Substitutions in an antibody Fv modelled against a PEP-utilising enzyme mobile domain

The target was a PEP-utilising enzyme mobile domain-containing protein from Bacteria candidate phyla.

Target sequence (residues cited without a prefix): MQQIKGFAGSQGSVTDIARVLLDINEIGKFEAGNILVTVSTSPQWTPIMRLASAIVTDIGGSLSHAAIVSREFGIPAVVGTKKATKTIKDGQKITVDGSKGIVYLS

Starting Fv (heavy chain H:, light chain L:, each numbered sequentially): VH: QVQLQQPGAELVRPGASVKLSCKASGYTFTDYYMNWFKQRPDQGLEWIGRIYPYSGRTHYNQKFKDKAILTVDRSSSTAYMQLSSLTSEDSAVYYCTREDARKAPYTGFDYWGQGTSVTVSS VL: DVVMTQTPLSLPVSLGDQASISCRSSQTLLQLLGLNHLHWYLQKPGQSPKLLIYKVSNRASGVPDRFSGSGSGTDFTLKISRVEAEDLGVYFCSQKVQFPFTFGGGTKLEIK

Predicted starting complex, target first:
């Protein structure tokens, strides 16, 4: 089982479909309940973060926008993975363990 | 030839429970979310919830969270919805329908079962 | 919840007429920067719903080109350029932008 390590951004564990969005203009491919995989988040991303089942970012730590907002929404998050957007394929089934800071690839 | 097979009718007594089935064929069961709808003649279509067969993860309409439980049996490619504490308000046609879980550009409910007519009678 | 309001509730037509059905959402479906998951379904008498148009304007497989969808924001329209007998039934719009997914109350297309 392949895995990607990052930091625990927000506790919880979810298995669902990943959507890899490299910039906000790709938002149209996101579906409610998907796992959002992106480089980083900022306030303009907040509306789709509320729709996400989990958040995975390449950049960030425990005080990043992604981590803070995910904790507020009660959504699992793994941040600071460095390579999630390059390793995870769009439409891939993944497990986000926000408690351990690990993403498991299927 | 995608098919979602539902039993045609269920007659149940008030206060009982019923478990409705939706057997999928002609596609990879774990690649699609399975959604459930309630339709009464005078109230249109109501989304009850969905289940992701790969993981068992569910999302429910809050209105139905104490009424419906969604499950799957991956080995038989069958989705189930259990309705509890039945009343006359639960008499309706219940549909299952699949939702593409993997393809980003295609997001509608593309195949529907024929529906199960549930009648709650004393 | 996002409320979807359809007008008219009933649309009597003659065969060959153009028909137009309106769907309005209680909030902008594009408020999330291009989320336009607005779909149309047709339910013929005695049948289950069938996907007709997805993401505002894209025809599902096997749907004739006399069907077209348009709109943005809160206002969406389904048009049928020349109504045929097989088009009769109830049309629903729906949103899949956020949970719970919601449908309009329906528009019955019927013969005068």
């Amino acid at each position: 089982m392949q895995q990607i390590k990052g930091f625990a951004g927000s506790q919880g564990s979810v298995t669902d479909i990943a959507r890899v969005l490299l910039d906000i203009n790709e938002i149209g491919k996101f579906e409610a309940g998907n796992i959002l995989v992106t480089v980083s988040t900022s306030p303009q991303w907040t509306p789709i973060m509320r729709l996400a089942s989990a958040i995975v970012t390449d950049i960030g730590g425990s005080l990043s926008h992604a981590a803070i907002v995910s904790r507020e929404f009660g959504i699992p998050a793994v941040v600071g993975t460095k390579k999630a957007t390059k390793t995870i394929k769009d439409g891939q089934k993944i497990t986000v363990d926000g408690s351990k800071g690990i993403v498991y690839l299927s | 030839q995608v098919q979602l097979q539902q039993p045609g009718a269920e007659l149940v007594r008030p206060g009982a429970s019923v478990k409705l089935s939706c057997k999928a064929s002609g596609y990879t069961f774990t690649d699609y979310y399975m959604n459930w709808f309630k339709q009464r003649p005078d109230q249109g279509l109501e989304w009850i919830g969905r289940i992701y067969p790969y993981s068992g993860r569910t999302h429910y309409n809050q209105k139905f969270k104490d009424k419906a439980i969604l499950t799957v049996d991956r080995s038989s490619s069958t989705a189930y919805m259990q309705l509890s504490s039945l009343t006359s308000e639960d008499s309706a046609v219940y549909y299952c329908t699949r939702e593409d879980a993997r393809k980003a550009p295609y997001t509608g409910f593309d195949y529907w079962g024929q529906g199960t007519s549930v009648t709650v009678s004393s | 919840d996002v409320v979807m309001t359809q007008t008219p509730l009933s649309l009597p037509v003659s065969l060959g007429d153009q028909a137009s059905i309106s769907c309005r959402s209680s909030q902008t479906l594009l408020q999330l920067l291009g989320l336009n998951h607005l779909h149309w379904y047709l339910q013929k008498p005695g049948q289950s719903p069938k996907l007709l148009i997805y993401k505002v304007s894209n025809r599902a497989s096997g749907v004739p080109d006399r069907f077209s969808g348009s709109g943005s924001g809160t206002d969406f329209t389904l048009k049928i350029s020349r109504v045929e007998a097989e088009d009769l039934g109830v049309y629903f719009c729906s949103q899949k932008v956020q949970f719970p997914f919601t449908f309009g109350g329906g528009t019955k297309l019927e013969i005068k």

All structures and binding outcomes here were predicted by computer, and none was measured in an assay.

Step 1. Basically, H:S55->G pushed predicted binding sharply downward. In CDR-H2, the serine had rested against the target's T15 and hydrogen-bonded to its backbone. With glycine, the complex could not be placed reliably. Removing the side chain and loosening the loop may both have weakened the hold on this target strand. The starting design remained the current lead.

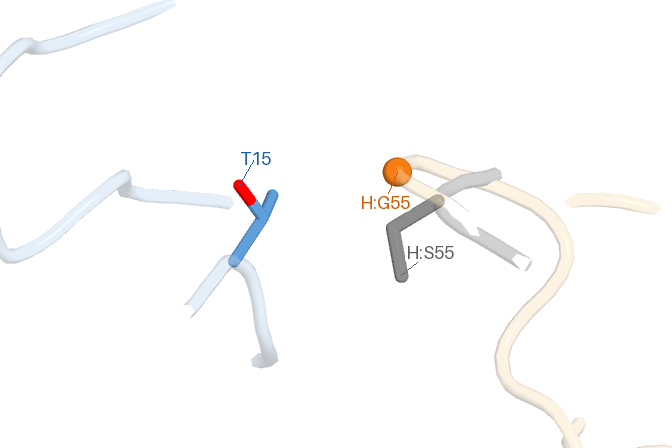
H:S55->G beside T15, with the old side chain in gray, the new one in orange and target residues in blue. Here and below, any dashes link polar atoms that lie close in one sampled model; the text counts only contacts that most of the models share.

Step 2. Per the run, L:H37->L appeared to compromise predicted binding severely. This CDR-L1 histidine had formed a hydrogen bond to the backbone of F30, in a target loop, and the variant yielded no dependable binding mode. A leucine side chain cannot hydrogen-bond, so it probably left a polar backbone group without a partner. The histidine stayed.

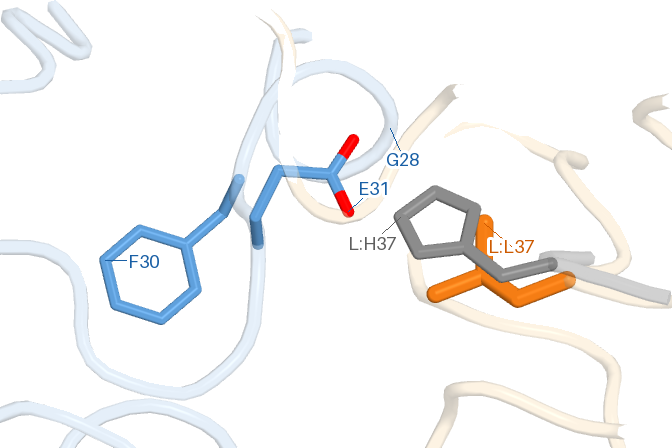
L:H37->L, overlaid on the earlier design's pose, with target residues G28, F30 and E31.

Step 3. For binding to the target, H:R57->S was predicted to be detrimental. The CDR-H2 arginine had lain against V14 and hydrogen-bonded to S53, whereas serine only grazed T15 and D16. It was probably too short to reach the old partners. In the light chain, L:L32 gained contact with I27, but L:L33 lost I24 and L:L35 lost I27. The substitution was dropped.

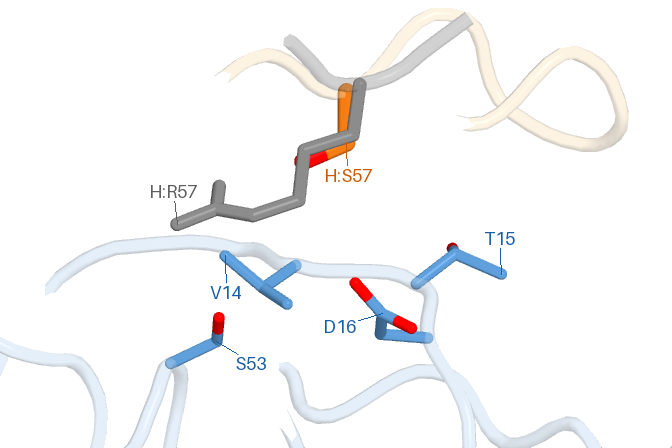
H:R57->S with target residues V14, T15, D16 and S53.

Step 4. From what the model said, L:H37->K likely enhanced binding. Lysine preserved the hydrogen bond to the F30 backbone and added a salt bridge with E31, so a flexible, positively charged donor seemed well suited to this acidic spot. CDR-H3 also engaged more closely: H:A101 made a backbone hydrogen bond to R19, H:A104 met E31 and H:P105 met R19. This variant became the current lead.

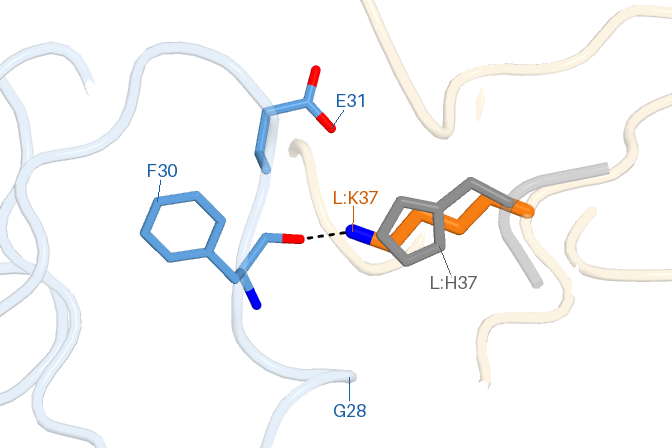
L:H37->K with target residues G28, F30 and E31.

Step 5. Basically, H:Y54->A moved predicted binding downward. The CDR-H2 tyrosine had covered T15 and K93, while alanine hardly reached K93. The salt bridges from H:D31 to K93 and from H:R50 to E31 disappeared, as did the contact of H:A101 with I17. New polar bonds from H:R57 and L:K37 did not compensate. The ring may have both buried surface and steadied K93, and it was retained.

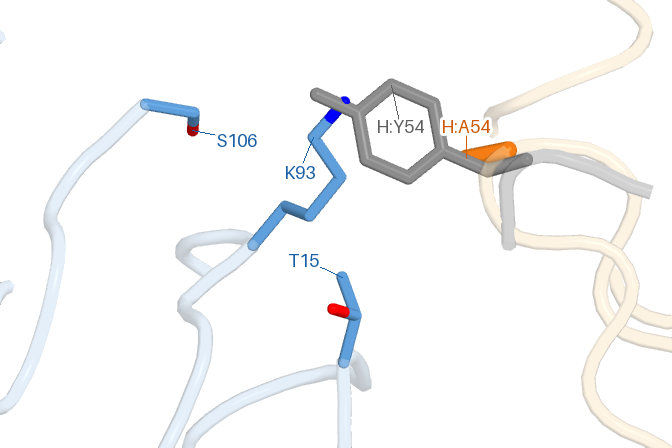
H:Y54->A with target residues T15, K93 and S106.

Step 6. Per the run, H:Y52->V appeared to weaken modelled binding greatly. This CDR-H2 ring had sat against D16 and I17, but valine merely brushed D16. Although H:Y54 picked up contact with D16, H:S55 lost its hold on T15 and H:H59 lost its hydrogen bond to S53. The ring therefore seemed to help seat the whole loop. The current lead was unchanged.

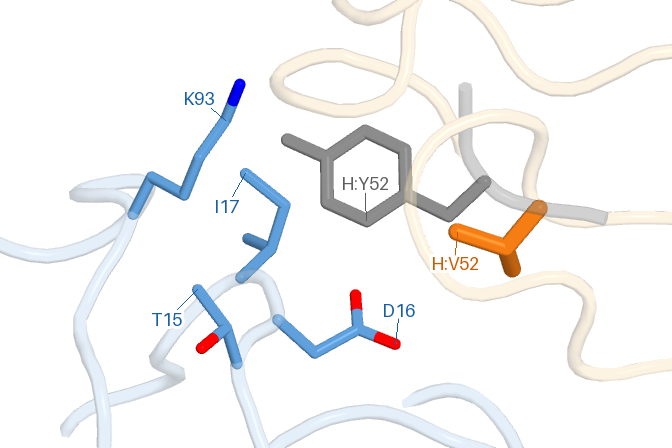
H:Y52->V with target residues T15, D16, I17 and K93.

Step 7. For binding to the target, H:R57->N/H:P105->A/L:L35->M was predicted to be beneficial. In the current lead, H:R57 had only skimmed the target, whereas asparagine nestled against V14 and hydrogen-bonded to D16 and S53. In CDR-H3, H:A105 kept the proline's contacts with K29 and E31 but not R19 or F30. In CDR-L1, L:M35 kept I27 and gave up G28, while L:L32 gained I27 and L:L33 lost I27 and I48. The asparagine's bonds offered a plausible explanation, but this step could not separate the substitutions. All three entered the current lead.

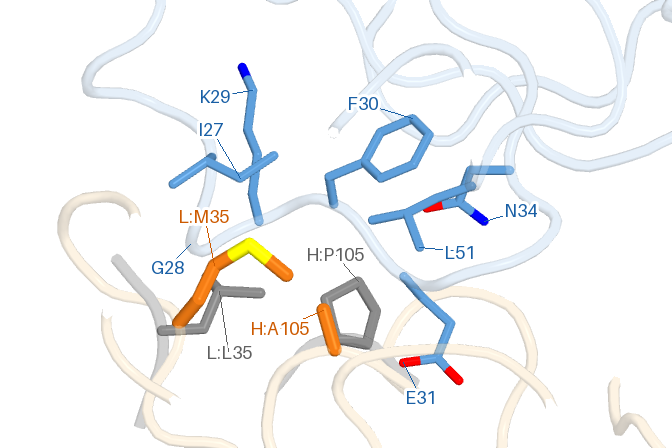
H:P105->A and L:L35->M with target residues I27, G28, K29, F30, E31, N34 and L51.

Step 8. From what the model said, L:F99->D likely diminished binding. The CDR-L3 phenylalanine had lain over A32 and G33, while aspartate contacted A32 and L51. That placed a charge against nonpolar side chains, probably at a cost in lost hydration. The heavy chain gained some contacts, including a hydrogen bond from H:Y33 to N34, but lost others, including the H:D31 salt bridge with K93. Phenylalanine was kept.

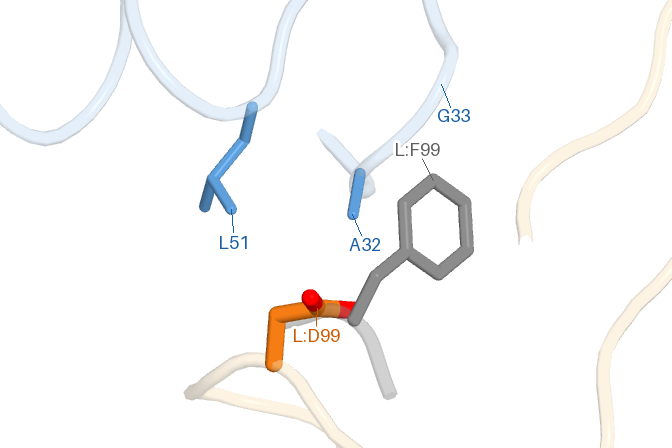
L:F99->D with target residues A32, G33 and L51.

Step 9. Basically, H:R50->M/H:Y52->P/H:Y106->R drove predicted binding steeply downward. H:R50 in CDR-H2 had paired with E31 and hydrogen-bonded to the A32 backbone, H:Y52 had covered D16 and I17, and H:Y106 in CDR-H3 had leaned on K29. No trustworthy arrangement of the complex emerged. Losing the H:Y52 ring might have sufficed, given step 6, but methionine also removed polar bonds and the new arginine may have been repelled by K29. None was carried forward.

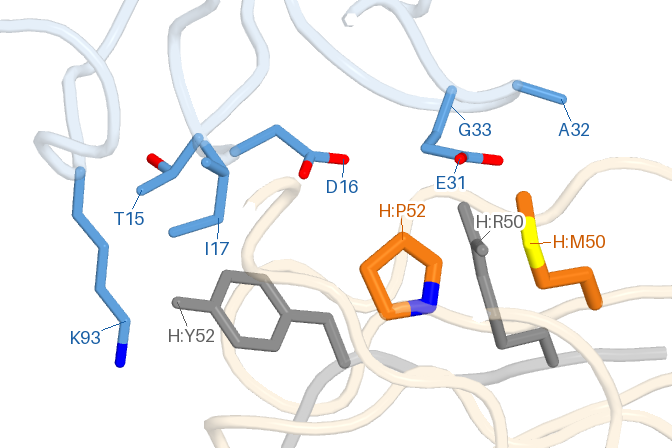
H:Y52->P and H:R50->M with target residues T15, D16, I17, E31, A32, G33 and K93.

Step 10. Per the run, H:K103->F/H:Y106->P/L:K37->N appeared to compromise predicted binding heavily. At H:103 in CDR-H3, a faint contact with R19 gave way to a faint one with E31. Proline at H:106 lost K29, and asparagine at L:37 kept neither the F30 hydrogen bond nor the E31 salt bridge. H:R50, H:A101 and H:R102 also lost interactions. The shorter side chain at L:37 and proline's constraint on the loop could each have contributed. The set was discarded.

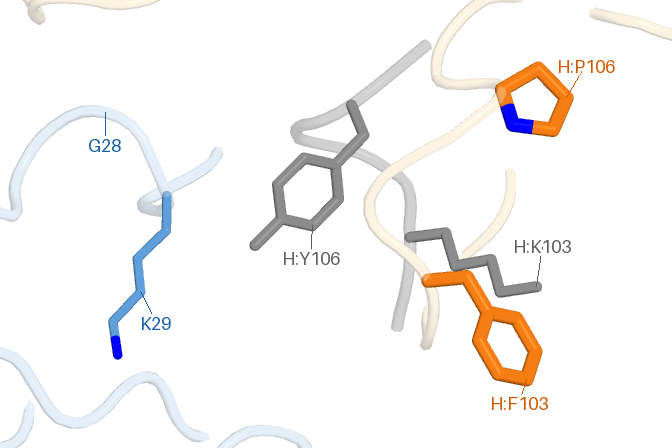
H:K103->F and H:Y106->P with target residues G28 and K29.

Step 11. For binding to the target, H:A104->S/L:K37->H/L:L38->Y was predicted to be roughly neutral. Serine loosened the contact of H:104 with E31, and L:38 made no lasting target contact as either residue. Histidine at L:37 hydrogen-bonded to the G28 backbone and touched E31 without a salt bridge. Since lysine had outperformed histidine in step 4, new contacts of L:L30 with P47 and L:L33 with I27 may have offset a loss. The current lead stayed in place.

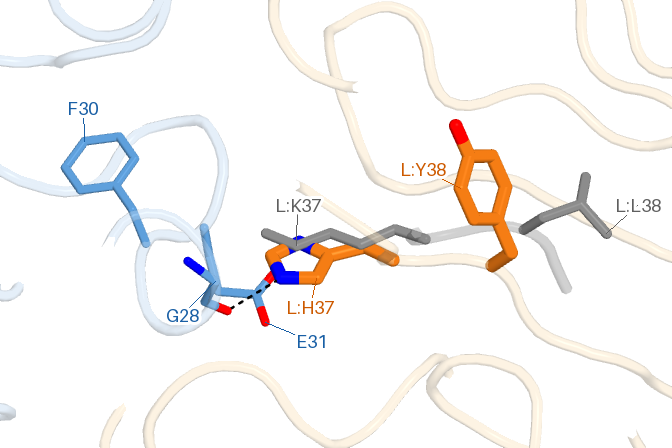
L:K37->H and L:L38->Y with target residues G28, F30 and E31.

Step 12. From what the model said, H:N57->M likely reduced binding. Methionine still rested against V14 but could not reproduce the hydrogen bonds to D16 and S53. With nothing else changing, this supported a role for the asparagine's amide. Together with step 3, it suggested that the position needed both polarity and enough reach. Asparagine remained.

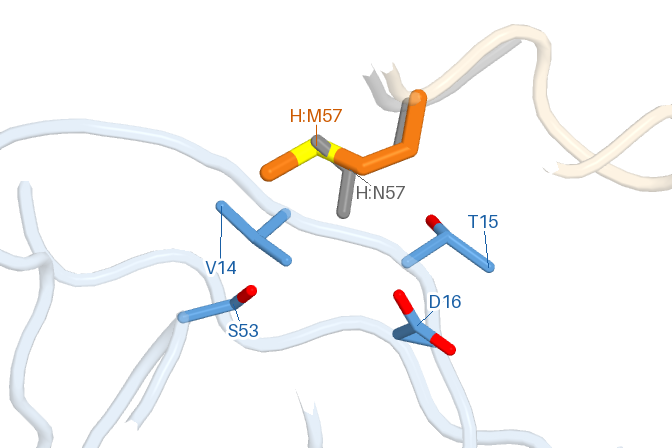
H:N57->M with target residues V14, T15, D16 and S53.

Step 13. Basically, L:V97->I left predicted binding about where it was. Both residues at this CDR-L3 position made only glancing contact with A32 and L51, so the extra carbon apparently found nothing to fill. L:M35 lost its contact with I27 at no evident cost. The substitution was not adopted.

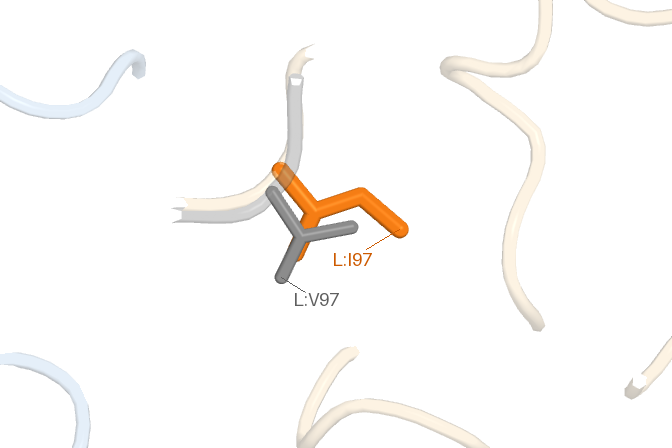
L:V97->I, with no target residue near enough to be drawn.

Step 14. Per the run, H:E99->V appeared to boost predicted binding. The CDR-H3 glutamate had sat close to the target's E31, bringing like charges together. Valine made no persistent contact with the target, so the gain probably came from relieving that repulsion. It came even though H:R50 lost its salt bridge with E31. This variant became the current lead.

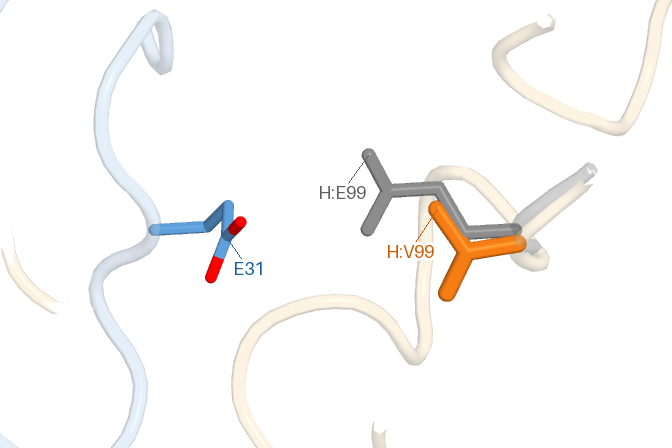
H:E99->V with target residue E31.

Step 15. For binding to the target, H:Y52->F/H:A104->G/L:F101->W was predicted to be about neutral. Phenylalanine at H:52 kept D16 and I17 and added K93, suggesting that the ring mattered more than the hydroxyl. Glycine largely withdrew from E31, while tryptophan in CDR-L3 turned marginal contacts with E31 and A32 into firmer ones. H:R50 regained its salt bridge with E31, but L:K37 lost its own and H:N57 lost the bond to S53. Gains and losses may have cancelled, and the current lead was retained.

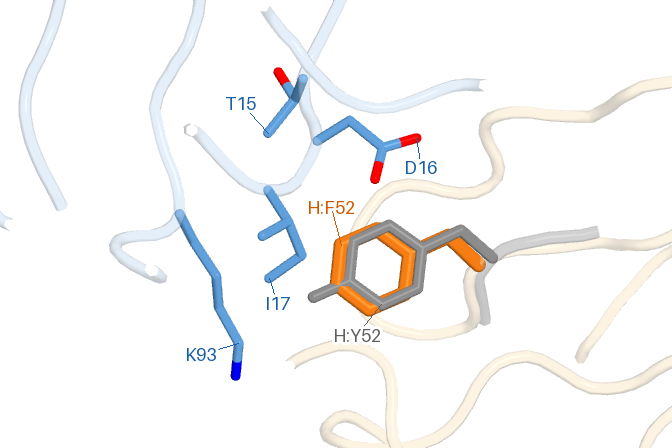
H:Y52->F with target residues T15, D16, I17 and K93.

The best design overall came from step 14 and carried H:R57->N/H:E99->V/H:P105->A/L:L35->M/L:H37->K. It was predicted to bind far better than the starting Fv, with a confidently modelled interface.

Final sequence: VH: QVQLQQPGAELVRPGASVKLSCKASGYTFTDYYMNWFKQRPDQGLEWIGRIYPYSGNTHYNQKFKDKAILTVDRSSSTAYMQLSSLTSEDSAVYYCTRVDARKAAYTGFDYWGQGTSVTVSS VL: DVVMTQTPLSLPVSLGDQASISCRSSQTLLQLLGMNKLHWYLQKPGQSPKLLIYKVSNRASGVPDRFSGSGSGTDFTLKISRVEAEDLGVYFCSQKVQFPFTFGGGTKLEIK

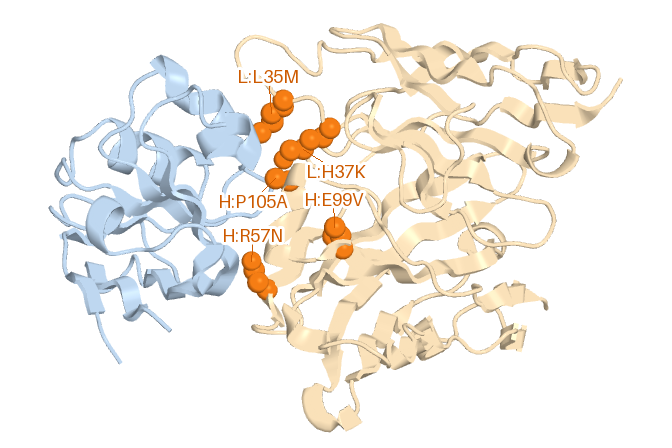
The whole final complex, with the target in pale blue, the binder in pale orange and side chains that differ from the start as orange spheres.

Along the target's V14 to I17 strand and neighbouring K93, the predictions favored aromatic rings at H:52 and H:54, serine at H:55 to bond with the T15 backbone, and asparagine at H:57 to reach D16 and S53. H:Y33 bonded to D16 and H:D31 paired with K93, though neither was varied. Around E31, the predictions favored a positively charged hydrogen-bond donor at L:37, supported by L:K96, and an uncharged residue at H:99. Nonpolar side chains completed the modelled interface, with L:F99 over A32 and G33, and L:L33 and L:M35 against I27. The changes to avoid, by these predictions, were shrinking the CDR-H2 rings, removing side chains that hydrogen-bond to the target, and placing acidic residues beside E31 or against the nonpolar patch at A32.